Side-chain swaps in an antibody Fv against a glyoxalase-family protein

The target was a glyoxalase/fosfomycin resistance/dioxygenase domain-containing protein from Bacillota, possibly a single domain of it, with this sequence: MSKLYPYIYCEDARKQAAFYAEALGGAIESVQTYEAFPGANNPNGVLHLVLQAAGQTFYMADAETVRRGNGMDLVLEFATEEEAAQAFGRLSEGGSVIMKFERMFWGAMFGRLIDPFGVRWQISAEPSV

The site ran from a helix through a glycine loop into a strand, and included a second strand and loop. The starting Fv was: VH: QVQLQESGPGLVKPSETLSLTCTVSGFPVSSHSNHWVRQAPGKGLEWLGVILTDGSTLYNTPFTSRLTISVDTSKNQFSLKLSSVTAADTAVYYCARSAFHVIDHWGQGTLVTVSS VL: EIVLTQSPDFQSVTPKEKVTITCRASQSVIDLLHWYQQKPDQSPKLLIKHASELESGIPSRFSGSGSGTDFTLTINSLEAEDAATYYCQQFLITPYTFGQGTKLEIK

Structure prediction before any mutation:
């Protein structure tokens, strides 16, 4: 059995994970630091962080320089339009909107954003009809 | 007005299950993360666990095998069950809500005594 | 897990004095460090959130400072009603932890 987890490299994983925890109603489950490896340049840096948010486990870690391309988005689908709208608004705070959150011709609420850390998201909910 | 209120038995026998309910008002129980915290007589505050807005739970390490936190959205309640209790589990139990990375509202607390 | 160590454990204080309580975290909690006041037989009461933000309804004689690992709660011009136990609490990484508490009593 295999599982796929988002692994997000961050210039400051604690700060970025705290942002997602607030935006998505989650919590940081654990942090492992480079202190476990003697001789590391930044022993307080995040080697591996586990975030629980929006029903998904995210893995995160510190990196000195993070370059994010435009060819991959993280997609969150919510059970309700209210949850999706809240997540879209919160994730986009301090970031930018690629496609505003609105009803599509097929009935779903949908939007695309770049969060303040440069991560790209698509947020949707099926119509409540 | 945001309010939380604990309810449940104040006396539990050793080896049995401690069961408490928190009734919340002023917000939907599923709209925020909700916590259980306890305080043994004369001691400090101990965080037990949280139920997140997606219904998942995280527990403090000593309690992972004995603690269950659950939510009932139809009653606007969340609950705690702590199995196999001993005298060391005697404490005031608080339910609490968090927002913006801080516990912003507490219940009044209920004393649970574990005694034969 | 993140251990919060408060200092002092206990202090007997005179009204109108300045009181300083410290909290040291075993690793960075950014600014997700909060201060609570607890009087006997009462629930904890939020005083300072996010290290330095005064909670609505709390007297301005209370202030907080710090970030990362070293935090301070200050009571400028202590009032008799400030006799209580004070706790710092971190909200960055589960398990969320409290300091051991600082009890202030009036001389």

On the target, Arg14, Lys15, Ala18, Ala21 and Glu22 lay in the helix, Gly25 and Gly26 in the loop, and Ala27 to Thr33 along the strand, while Gln52 to Gly55 formed the second segment. Antibody residues are prefixed H: (heavy) or L: (light) and numbered sequentially along each chain; target residues have no prefix. Nothing was measured: every structure and outcome was a computed prediction. Each trial altered the incumbent, the best design so far, and only superior variants were carried forward.

Trial 1 made the swap L:I30D in CDR-L1, and the variant was inferior by the score. L:Ile30 had rested against Arg14 and Lys15, which the aspartate hardly reached. Although its charge complemented theirs, nonpolar contact with these long side chains was apparently worth more.

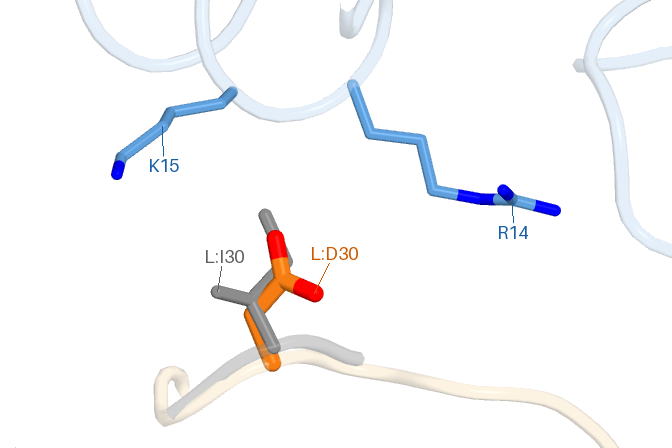
L:I30D is shown with the old side chain in gray, the new one in orange, and target residues Arg14 and Lys15 in blue. Only one of the repeated predictions is pictured each time, with dashes for its possible hydrogen bonds; a bond that most other predictions lack is treated as absent in the text.

Trial 2 combined H:D54L in CDR-H2 with H:H101Y in CDR-H3 and scored as far inferior. H:Leu54 stayed against Ala54 and Gly55 but lacked the aspartate's hydrogen bond to the Gly55 backbone. H:Tyr101 kept the histidine's bond to the Ala18 backbone and added one to that of Phe19, but lost contact with Ala21. The missing bond, the larger ring or both could have been responsible.

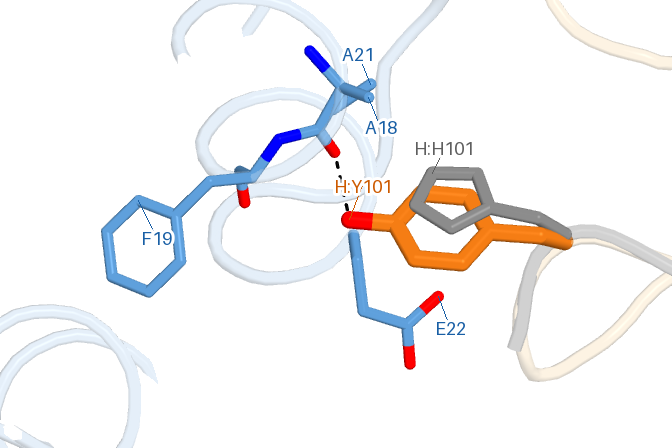
H:H101Y is shown with target residues Ala18, Phe19, Ala21 and Glu22.

In trial 3, L:L32W in CDR-L1 proved inferior. The leucine had only grazed Ala18, whereas tryptophan lay against Ala18, Ala21 and Glu22. However, H:Thr53 lost its hydrogen bond to Gly25, and H:Phe100 lost its contacts with Glu22. The bulky ring may have gained its place at the heavy chain's expense.

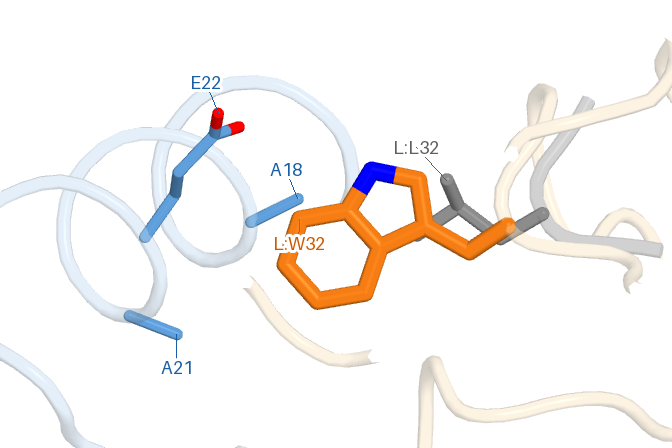
L:L32W is shown beside target residues Ala18, Ala21 and Glu22.

Trial 4 paired H:F100I in CDR-H3 with L:T94G in CDR-L3, and the result was far inferior by the score. H:Phe100 had touched Glu22 and bonded to it through its own backbone, while L:Thr94 had hydrogen-bonded to the backbones of Ile28 and Glu29. The variant could not be placed reliably on the target, so there were no new contacts to explain the decline or assign it to either swap.

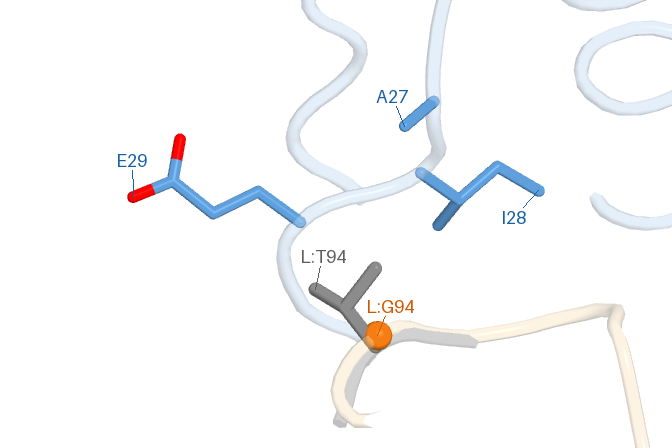
L:T94G is shown with target residues Ala27, Ile28 and Glu29.

Trial 5 joined H:F100V to L:L92Y in CDR-L3; the score rated the pair far inferior. L:Leu92 had sat against both Arg14 and Ile28, spanning helix and strand. Again no dependable model of the complex emerged. Both this trial and the previous one replaced H:Phe100 with a β-branched residue, a suggestive pattern, but neither isolated that change.

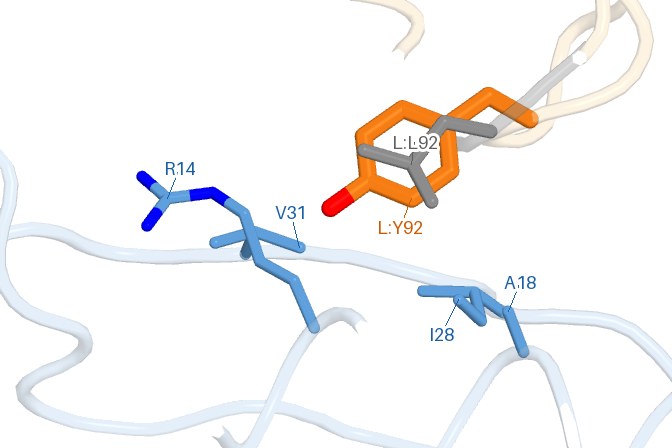
L:L92Y is shown among target residues Arg14, Ala18, Ile28 and Val31.

The swap in trial 6, L:Q27W in CDR-L1, was far inferior to the incumbent. Glutamine had hydrogen-bonded to Arg14, whereas tryptophan leaned on Thr33. L:Leu92 also lost contact with Ile28, although H:His101 gained a backbone bond to Glu22. An amide can accept a hydrogen bond from arginine, and the indole was probably a poor substitute.

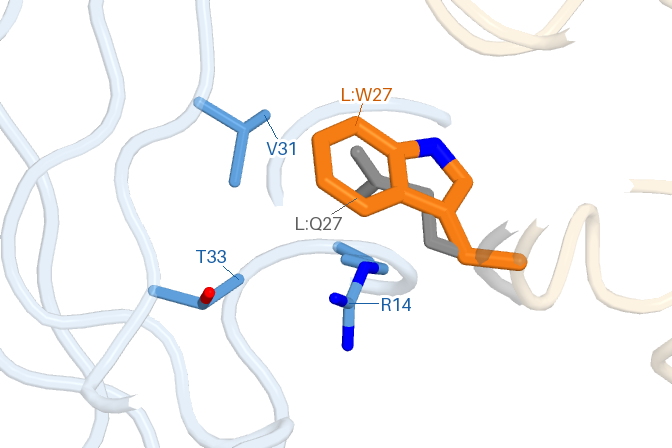
L:Q27W is shown with target residues Arg14, Val31 and Thr33.

Trial 7 introduced L:T94V, which scored about level with the incumbent and was not kept. Valine has roughly threonine's shape without the hydroxyl. It gave up the side-chain hydrogen bonds to Ile28 and Glu29 but preserved the backbone-to-backbone bond with Ile28, suggesting that the hydroxyl contributed little.

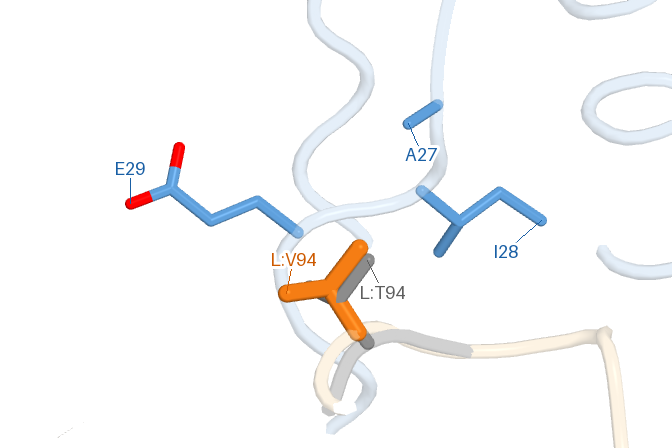
L:T94V is shown beside target residues Ala27, Ile28 and Glu29.

With H:L58R in CDR-H2, trial 8 produced an inferior design. Leucine had lain against Glu29, but arginine settled against Gln52 instead of pairing with that acid. L:Ser28 gained contacts with Arg14, while the H:Thr53 bond to Gly25 and the contacts of H:Asp54 with Gly55 and L:Ile93 with Ile28 disappeared. The long, charged side chain seemed to disturb the surrounding fit.

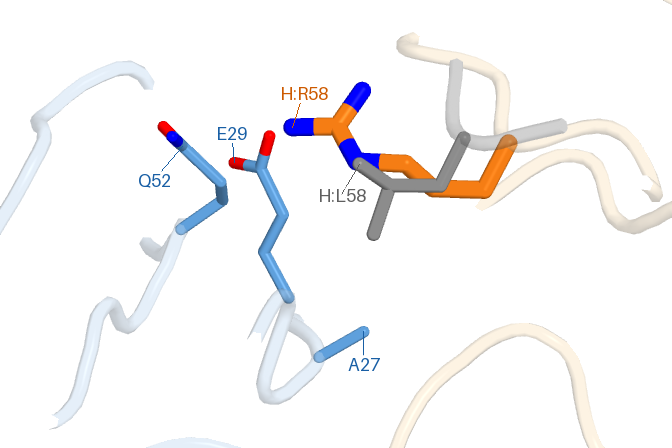
H:L58R is shown with target residues Ala27, Glu29 and Gln52.

Trial 9 made the swap L:I93V in CDR-L3, which was superior by the score and gave a new incumbent. Valine, one carbon smaller, touched the same Ile28, Ser30 and Val31. L:Ser28 came against Arg14, and L:Thr94 lost its side-chain bond to Ile28. The smaller residue may have seated more easily on the strand, though the contacts did not clearly explain the gain.

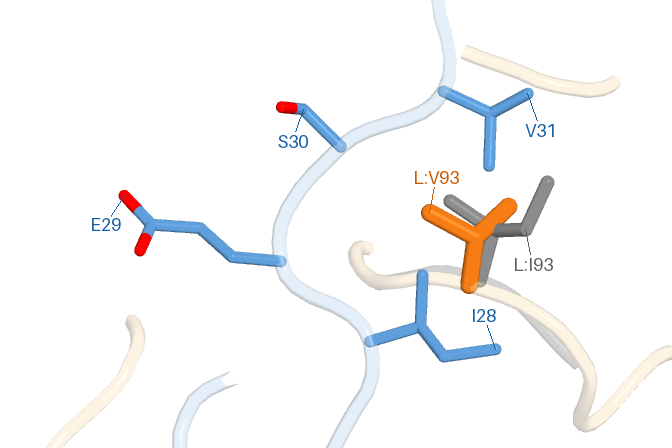
L:I93V is shown with target residues Ile28, Glu29, Ser30 and Val31.

In trial 10, H:S33N in CDR-H1 proved superior and was carried forward alongside L:I93V. Serine had scarcely reached Gly25, whereas the longer asparagine hydrogen-bonded to the Gly26 backbone, and H:Asp54 gained contact with Ala54. Glycines leave their backbone accessible to polar partners, which may have helped the amide in this particular design.

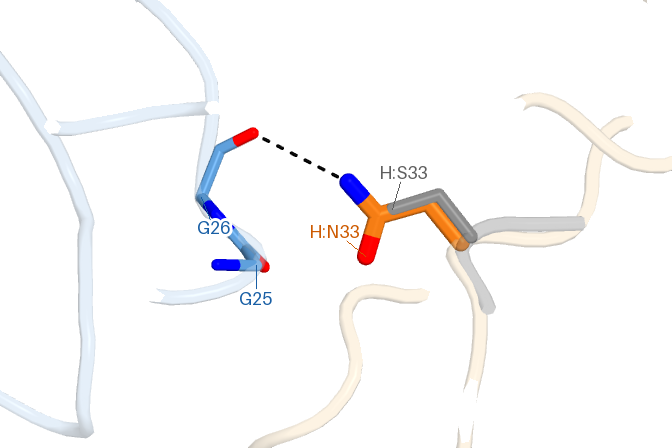
H:S33N is shown beside target residues Gly25 and Gly26.

Trial 11 introduced H:L52N in CDR-H2, and the score rated it inferior. Leucine had covered Gly26 and Ala27; asparagine touched only Gly26. H:Asp54 gained a bond to the Ala54 backbone, but H:Thr53 lost its bond to Gly25. A nonpolar side chain presumably suited the methyl group of Ala27 better.

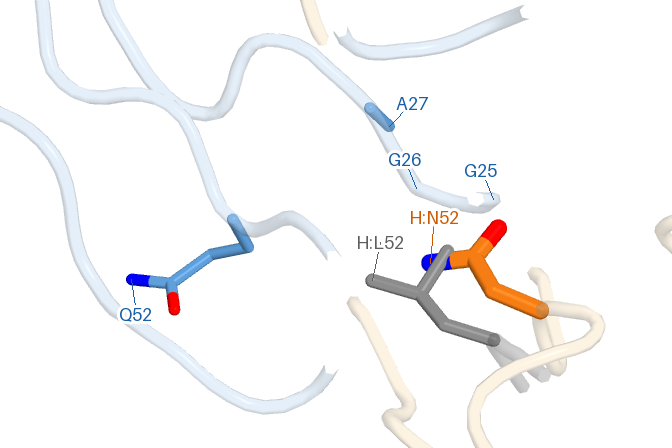
H:L52N is shown with target residues Gly25, Gly26, Ala27 and Gln52.

Trial 12 combined H:T53A and H:L58K, both in CDR-H2, with a far inferior result. Alanine could not make threonine's hydrogen bond to the Gly25 backbone. Lysine replaced leucine's packing against Glu29 with a salt bridge and touched Gln52. Despite some added light-chain contact, H:Asp54 lost its packing against Ala54 and Gly55, and L:Thr94 its bond to Glu29. The salt bridge evidently did not offset these losses, although the two swaps could not be judged separately.

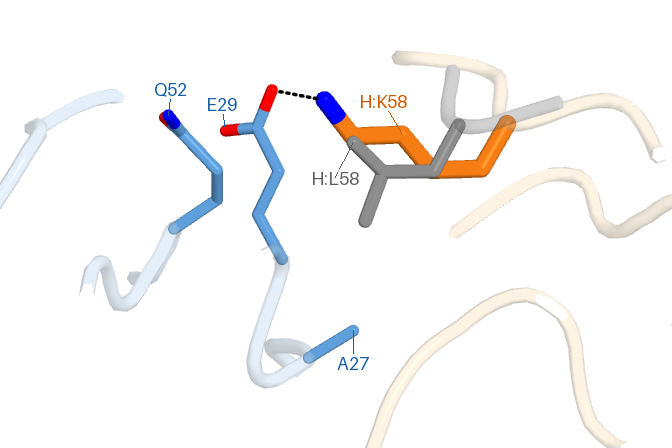
H:L58K is shown with target residues Ala27, Glu29 and Gln52.

Trial 13 combined H:F100H and H:H101L in CDR-H3; the variant was superior by the score and became the incumbent. H:His100 hydrogen-bonded to Glu22 through its side chain, replacing the phenylalanine's packing and backbone bond. H:Leu101 gave up the bond to Ala18 but still covered Ala18, Ala21 and Glu22. A donor facing the acid and an aliphatic group facing the alanines plausibly matched the helix better, but the credit belonged to the pair.

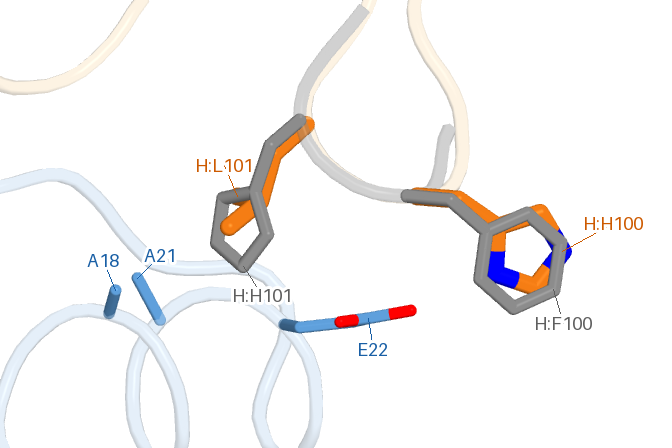
H:F100H and H:H101L are shown with target residues Ala18, Ala21 and Glu22.

In trial 14, L:L92Y on its own was inferior to the incumbent. Tyrosine retained leucine's contacts with Arg14 and Ile28 and added Val31, but hydrogen bonds from H:Thr53 to Gly25 and between the L:Ser28 backbone and Arg14 were lost. The larger ring may have shifted the antibody enough to break them.

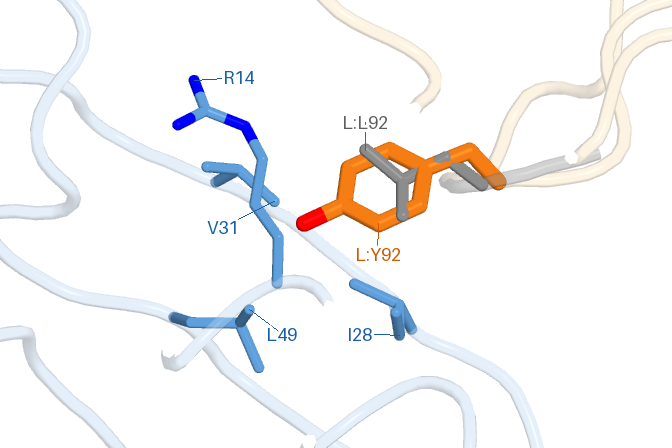
L:L92Y is shown among target residues Arg14, Ile28, Val31 and Leu49.

Trial 15 made the reversal H:N33S, which was roughly equal by the score, so the incumbent stood. Asparagine had by then bonded to the backbones of both Gly25 and Gly26, while serine only brushed Gly25. The contacts did not explain why losing these bonds cost so little; asparagine's earlier advantage may have depended on the surrounding sequence.

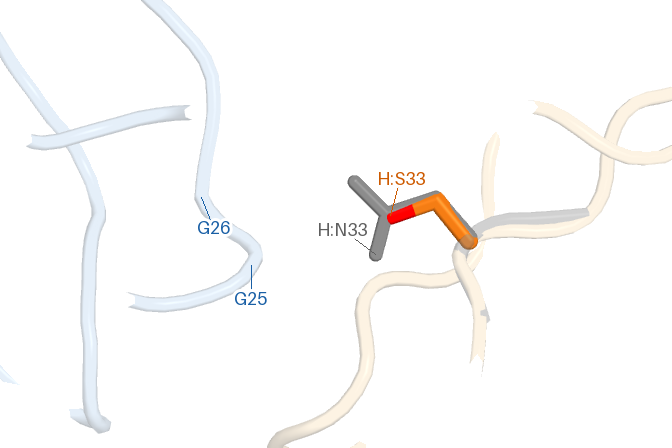
H:N33S is shown beside target residues Gly25 and Gly26.

The best design was therefore that of trial 13, carrying L:I93V, H:S33N, H:F100H and H:H101L. It was far superior to the start by the score, and its interface was predicted with confidence. Its sequence was: VH: QVQLQESGPGLVKPSETLSLTCTVSGFPVSSHNNHWVRQAPGKGLEWLGVILTDGSTLYNTPFTSRLTISVDTSKNQFSLKLSSVTAADTAVYYCARSAHLVIDHWGQGTLVTVSS VL: EIVLTQSPDFQSVTPKEKVTITCRASQSVIDLLHWYQQKPDQSPKLLIKHASELESGIPSRFSGSGSGTDFTLTINSLEAEDAATYYCQQFLVTPYTFGQGTKLEIK

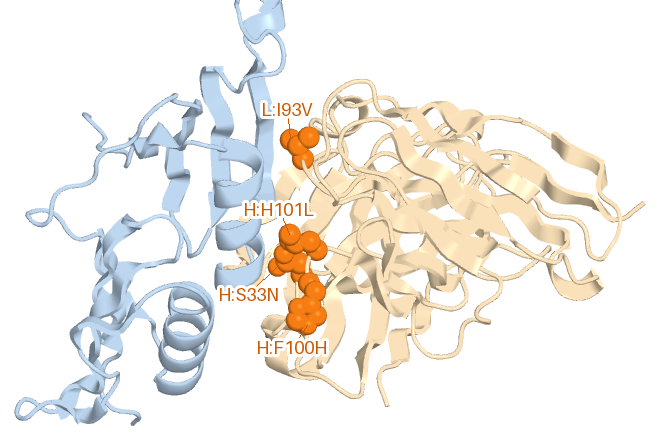
The whole final complex is shown with the target in pale blue, the binder in pale orange, and side chains that differ from the start as orange spheres.

Along the helix, the predictions favored a hydrogen-bond acceptor, L:Gln27, and an aliphatic residue, L:Ile30, at Arg14, together with the pairing of polar H:His100 at Glu22 and nonpolar H:Leu101 over Ala18 and Ala21. Along the strand, they favored modest aliphatic side chains in H:Leu52, H:Leu58, L:Leu92 and L:Val93, with threonine or valine at L:94 making the backbone bond to Ile28. The target's loop backbones were met by small polar residues, H:Asn33, H:Thr53 and H:Asp54, although serine ultimately served about as well at H:33 and the other two were never changed alone.

The predictions argued against large aromatics at L:27, L:32 and L:92, aspartate at L:30, asparagine at H:52, arginine at H:58 and, less certainly, lysine at H:58 or β-branched residues at H:100. Overall, they favored side chains that fitted without disturbing other contacts, notably the bond from H:Thr53 to Gly25, which many inferior variants lost.